# A minibinder against a bacterial 2Fe-2S cluster binding domain

This site on a bacterial 2Fe-2S iron-sulfur cluster binding domain protein posed a problem of mixed chemistry. Acidic side chains lay close to nonpolar ones, spread over a short helix and several loops. A binder had to cover that surface while making up for the water it displaced from charged and polar groups.

Target sequence: MPTMTFIMKDGTPKVVDAPNGLSVMEIAQKHDIEQIEGACGGSLACATCHVYVHPDWWDKVLPDTGDVSMEEEDMLDLAFDLQKTSRLSCQIMMRDELDGLVVALPGSNPAWS

Starting minibinder, 87 residues: PSEEERRLARARALIEREARELGMSFKAFFDMQQPHYERHAERQMRSHGLSGRIIEEILRQFKRYWNELGDPRALAILLRLIARALQ

All structures and binding changes described here were predicted by computation, and none was observed in an experiment. Each round made one or two replacements in the parent sequence, meaning the best design up to that point.

## The cysteine-bearing loop and the acidic helix

In round 1, the F29K variant was predicted to be a far weaker binder than the parent sequence. Phe29, on binder helix 2, had rested against the target's Cys40 and Ala45, whereas lysine only grazed target Ala39 and Cys40. A flexible, charged side chain was probably a poor substitute for an aromatic ring over these small, uncharged residues.

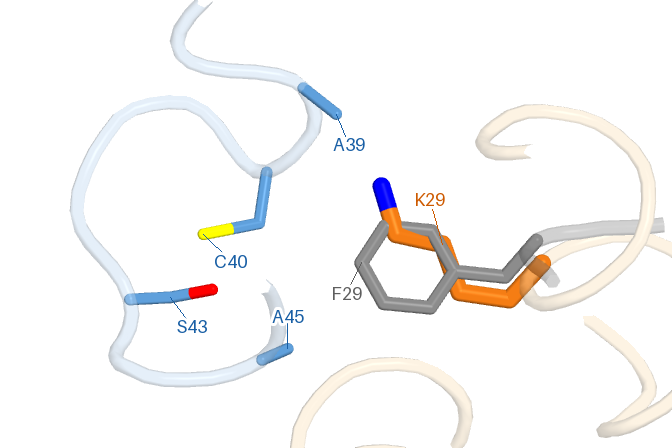
The F29K replacement, with the old side chain in gray, the new one in orange, and target Ala39, Cys40, Ser43 and Ala45 in blue. Here and below, any dashes link polar atoms that lie close in one sampled model; the text follows the consensus of the predictions, so the two can differ.

Introducing R10Y in round 2 sharply decreased the predicted affinity. Arg10, on binder helix 1, had both lain against target Asp74 and formed a salt bridge with it. Tyrosine still touched the aspartate but could not pair with its charge, which suggested that contact alone was not enough here. Binder Ile82 also lost touch with target Phe80.

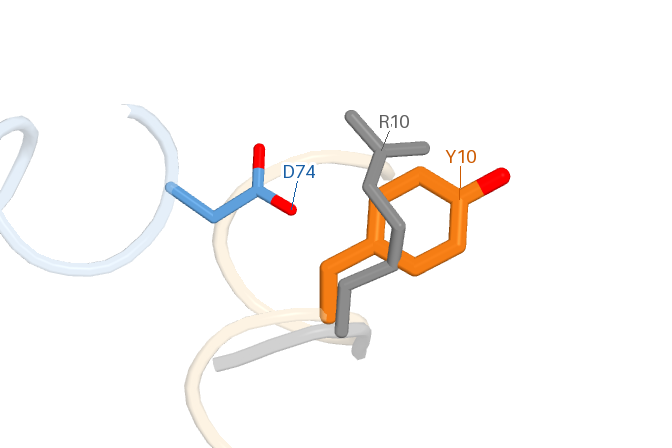
The R10Y replacement beside target Asp74.

In round 3, the binder with L14R and Y37F was predicted to underperform the parent sequence by a wide margin. On helix 1, Leu14 had packed against target Glu71 and Met75. Arginine gave up the methionine, gaining a salt bridge to Glu71 and hydrogen bonds to the backbone of target Ser43 and Leu44. On helix 2, Phe37 kept the tyrosine's contacts with target Cys46 and Thr48 but lacked the hydroxyl that had bonded to the backbone of target Ala47. Either loss could have mattered, and the round did not separate them.

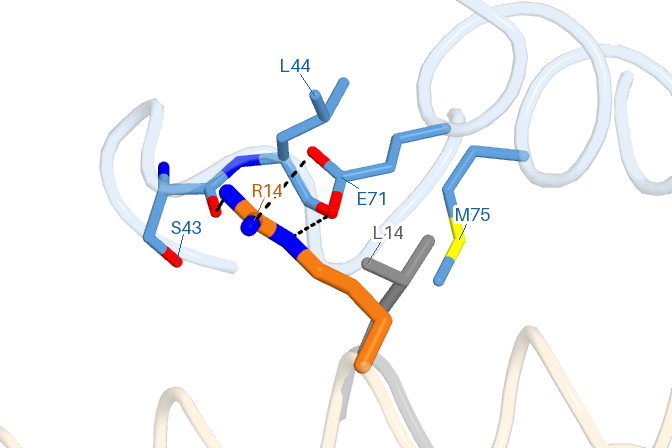
The L14R replacement among target Ser43, Leu44, Glu71 and Met75.

Round 4 tried I15W, which on this prediction would make binding much weaker. Like the isoleucine on binder helix 1, tryptophan touched target Ala45 and Met75. It also hydrogen-bonded to the Ala45 backbone, while binder Gln33 lost its own bond to that backbone. The large ring may have crowded a space that isoleucine already filled well.

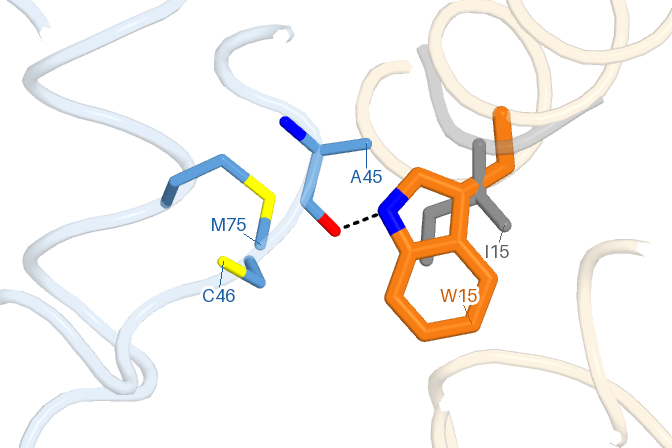
The I15W replacement with target Ala45, Cys46 and Met75.

For R7K, in round 5, the computed affinity was similar to that of the parent sequence. Lysine preserved the salt bridge from binder helix 1 to target Asp77 and added some packing against it. Either positive side chain appeared to serve, and Arg7 was retained.

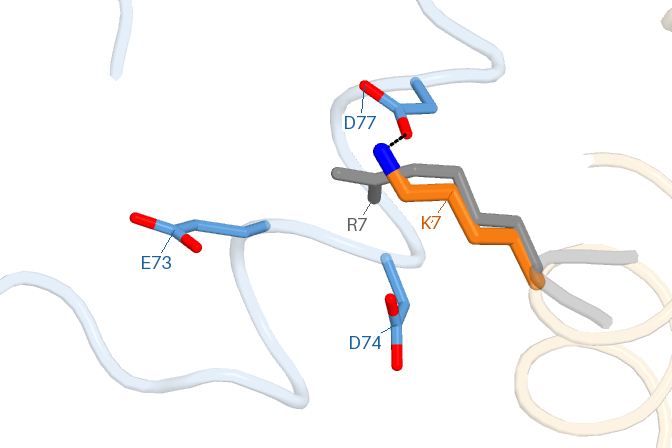
The R7K replacement near target Glu73, Asp74 and Asp77.

## Around the target's Leu78 and Phe80

The L75E variant of round 6 was modelled as a far weaker binder than the parent sequence. Leucine and glutamate both reached from binder helix 4 to target Leu78, so the contact survived while its chemistry changed. The likely cost was holding a carboxylate against a nonpolar side chain on an already acidic surface.

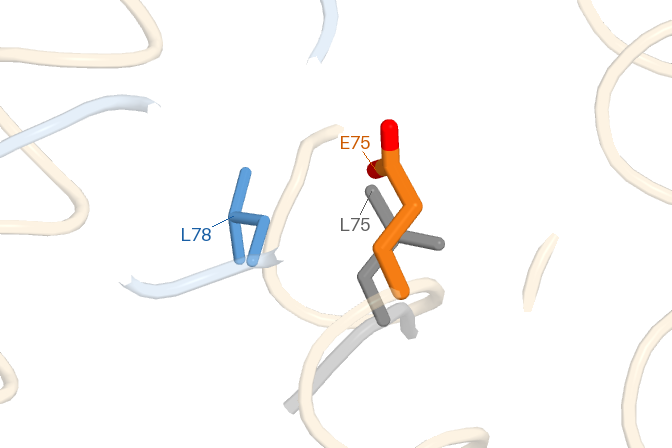
The L75E replacement against target Leu78.

Introducing H36A and H40A together in round 7 increased the predicted affinity. On binder helix 2, His36 had hydrogen-bonded to target Glu37 and touched Ala39, while His40 had lain against target Phe80 and Pro106. Afterwards, Ala36 met target Glu37 and Thr48, and Ala40 kept only Phe80. Nearby, binder Tyr37 gained packing against target Ala47 and Phe80, so removing the two rings may have let the helix settle more favorably. Neither replacement could be credited alone, and both entered the parent sequence.

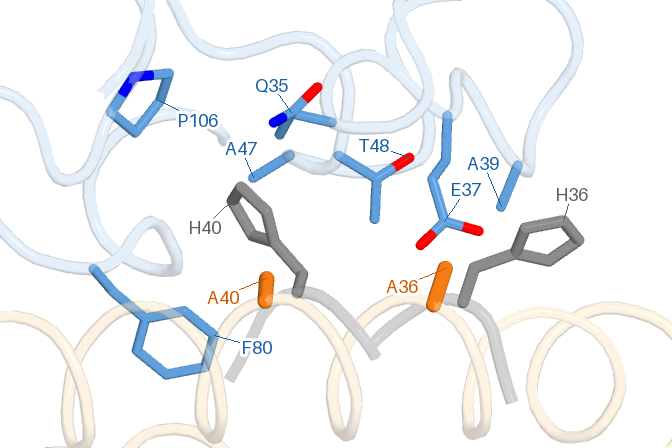
The H36A and H40A replacements with target Glu37, Ala39, Ala47, Thr48, Phe80 and Pro106.

In round 8, the binder with L79K was predicted to outbind this new parent sequence. Leu79, on binder helix 4, had packed against target Phe80. Lysine kept that contact and added hydrogen bonds to the backbone of target Asp77 and Ala79, although binder His48 lost its bond to target Asp81. Lysine's hydrocarbon stem plausibly stood in for leucine while its amino group reached the backbone carbonyls. L79K was carried forward with the two alanines.

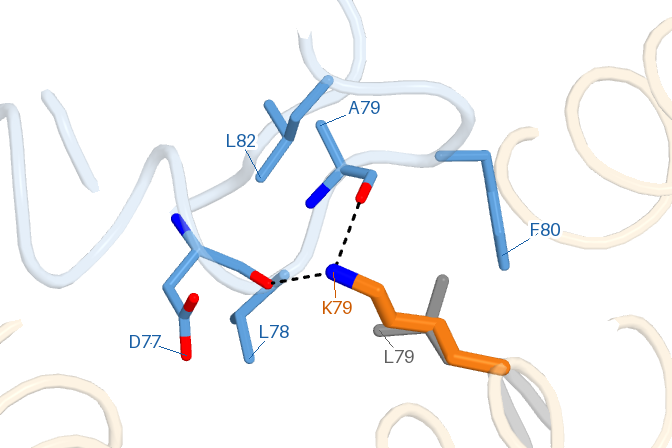
The L79K replacement with target Asp77, Leu78, Ala79, Phe80 and Leu82.

## The target's Glu71 and the loop beyond its helix

On the prediction for round 9, R17Y would make binding essentially no different. Arg17 on binder helix 1 had formed a salt bridge with target Glu71, and tyrosine found no lasting partner. That bridge therefore seemed dispensable, perhaps because water could satisfy the glutamate about as well. The parent sequence was kept.

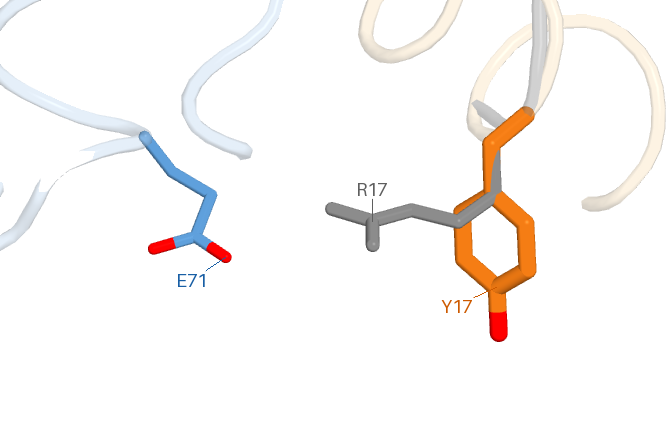
The R17Y replacement near target Glu71.

With A40L, in round 10, the modelled affinity stayed close to that of the parent sequence. Where the binder's alanine had touched only target Phe80, leucine also reached target Glu37 and Thr48, though binder Ile82 lost its contact with Phe80. The position evidently had room for a larger side chain, so small size here was unlikely to explain round 7. Alanine stayed.

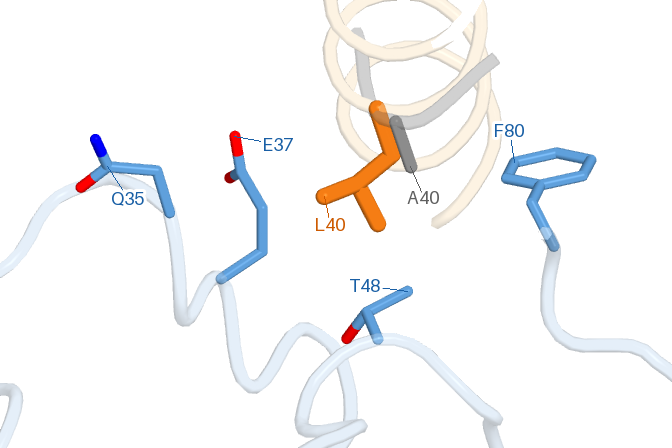
The A40L replacement among target Gln35, Glu37, Thr48 and Phe80.

The Q44H variant of round 11 was predicted to bind about as well as the parent sequence. Glutamine and histidine, on binder helix 2, both lay against target Phe80 and Asp81. One polar side chain apparently did the work of the other, and the replacement was not adopted.

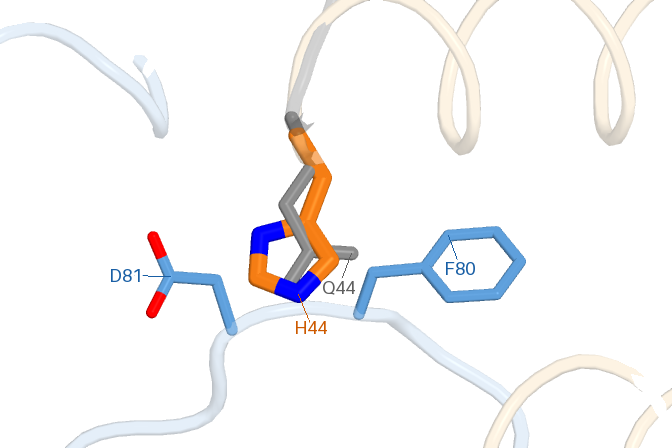
The Q44H replacement beside target Phe80 and Asp81.

Introducing L14W and Q44Y in round 12 left the computed affinity about unchanged. Binder Trp14 kept the leucine's contacts with target Glu71 and Met75 and added a hydrogen bond to the backbone of target Leu44. Binder Tyr44 met target Phe80 and Asp81, as glutamine had. Both positions seemed to accept a ring that preserved their packing, although opposing effects could have cancelled. Neither replacement was kept.

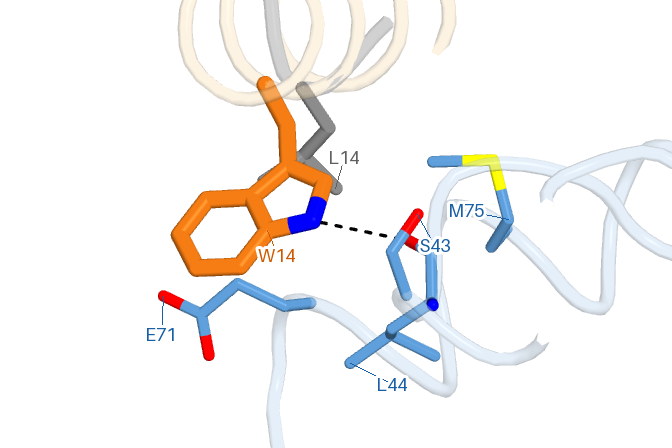
The L14W replacement with target Ser43, Leu44, Glu71 and Met75.

## The target's Asp74 and Glu37 and their neighbors

In round 13, the binder with R10K and A11D fell far short of the parent sequence in predicted binding. On helix 1, Lys10 still touched target Asp74 but, despite its charge, did not reproduce the arginine's salt bridge. Binder Ala11 had sat against target Leu78. Aspartate kept that contact and added packing and a backbone hydrogen bond with target Met75, but brought its negative charge close to target Asp77. The missing bridge, the repulsion or both could have been responsible.

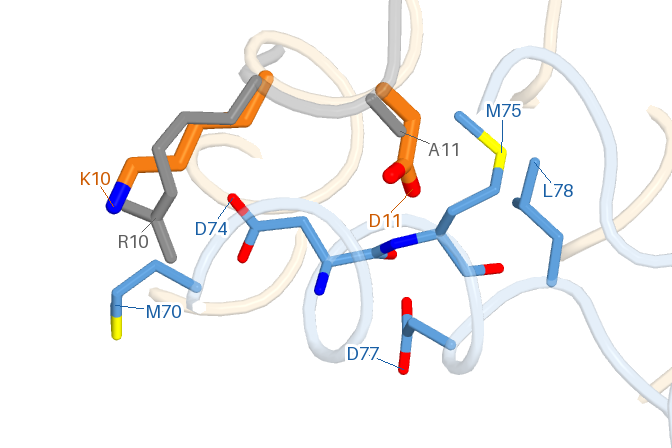
The R10K and A11D replacements with target Met70, Asp74, Met75, Asp77 and Leu78.

Round 14 tried A36S, which was expected to make little difference to binding. The binder's serine retained alanine's contacts with target Glu37 and Thr48 and added a hydrogen bond to Glu37. That bond may have done no more than repay the cost of taking both groups out of water. Ala36 remained.

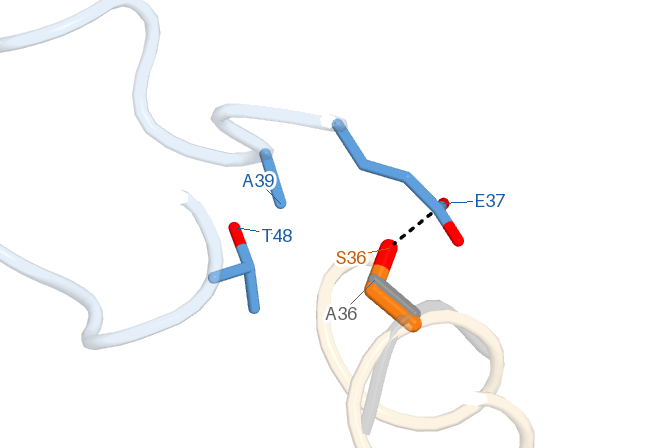
The A36S replacement near target Glu37, Ala39 and Thr48.

For A11Y, in round 15, the predicted affinity was lower than that of the parent sequence. Tyrosine extended the alanine's contact with target Leu78 to Asp74 and Asp77, and hydrogen-bonded to the latter. Meanwhile, binder Lys79 lost its bond to the Asp77 backbone. The ring may have made its new contacts at the expense of a more useful one.

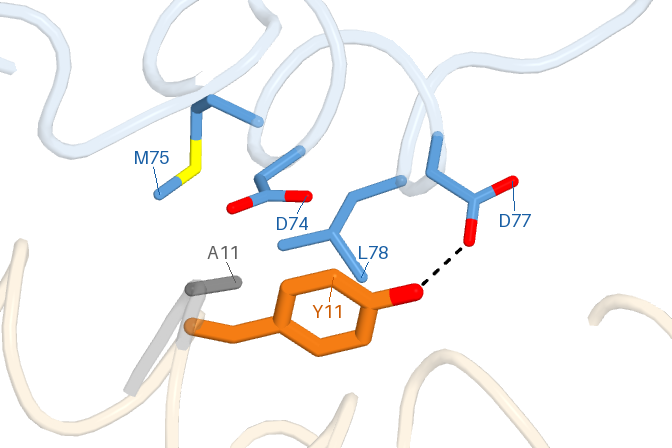
The A11Y replacement among target Asp74, Met75, Asp77 and Leu78.

## The outer positions of binder helix 2

The R43E variant of round 16 was about equal to the parent sequence in modelled binding. Binder Arg43 had leaned on target Gln35, whereas glutamate formed a salt bridge with target Lys9. The charge reversal was probably tolerated because a positive partner lay within reach, but it was not carried forward.

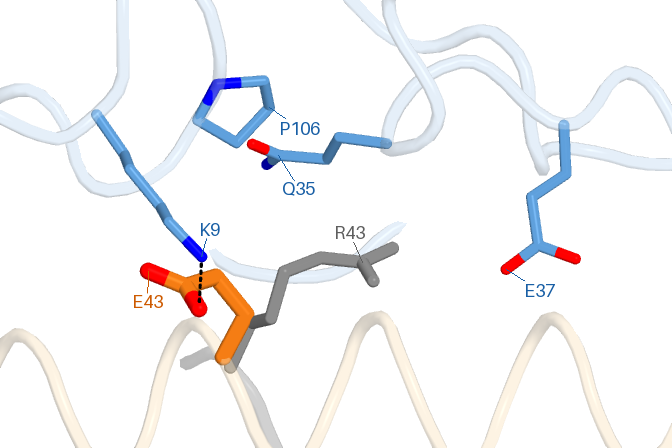
The R43E replacement with target Lys9, Gln35, Glu37 and Pro106.

Introducing A28E and H48N in round 17 left the predicted affinity much as it was. Neither alanine nor glutamate at binder position 28 engaged the target consistently. Binder His48 had only brushed target Asp81, and asparagine made no stable contact. With apparently little at stake at either position, the parent sequence stood.

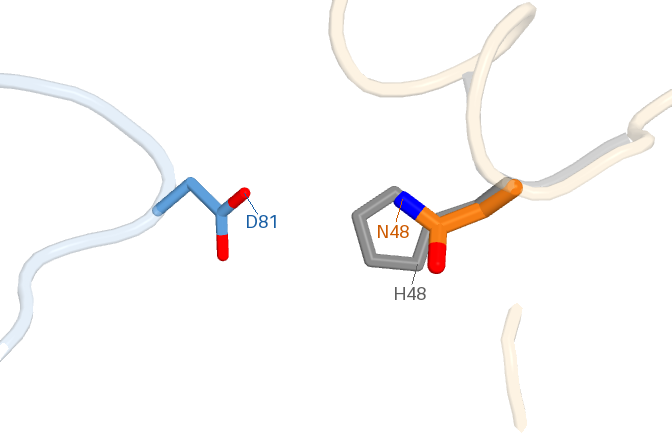
The H48N replacement near target Asp81.

## The interface as a whole

The best design of the series carried H36A, H40A and L79K. It was predicted to bind far better than the starting design, and its interface was modelled with confidence.

Final sequence: PSEEERRLARARALIEREARELGMSFKAFFDMQQPAYERAAERQMRSHGLSGRIIEEILRQFKRYWNELGDPRALAILKRLIARALQ

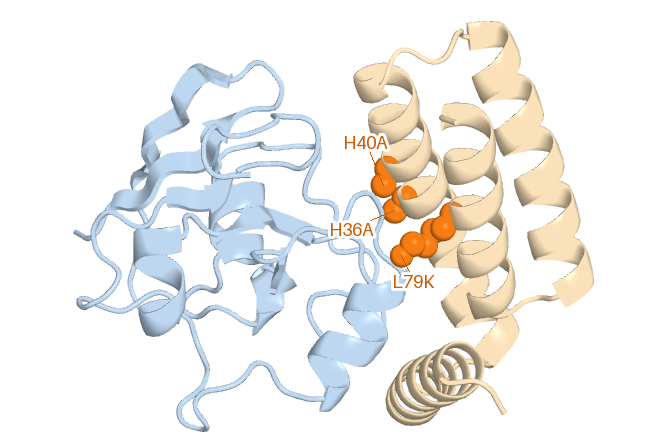
The whole final complex, with the target in pale blue, the binder in pale orange, and the side chains of H36A, H40A and L79K as orange spheres.

The predictions favored well-fitted nonpolar side chains over the target's nonpolar patches: binder Ile15 against target Ala45 and Met75, Phe29 against target Cys40 and Ala45, and Leu75 against target Leu78 and Phe80. Among polar contacts, they favored arginine at binder position 10, paired with target Asp74, and lysine at 79, lying against target Phe80 while bonding to the nearby backbone. A hydrophobic residue at binder position 14 and tyrosine at 37 also looked worth keeping, though that evidence came from paired replacements.

Small side chains suited binder positions 11 (alanine) and 36 (alanine or serine), while 40 accepted alanine or leucine. Positions 7, 17, 28, 43, 44 and 48 tolerated the replacements tried without a predicted gain.

The predictions argued against charge at binder positions 29 and 75, bulky rings at 11 and 15, loss of the salt bridge to target Asp74 and, less certainly, an acid beside target Asp77. Several variants gained hydrogen bonds and still fared no better or worse. In the clearest case where added bonds improved predicted binding, L79K, the side chain also kept its existing packing.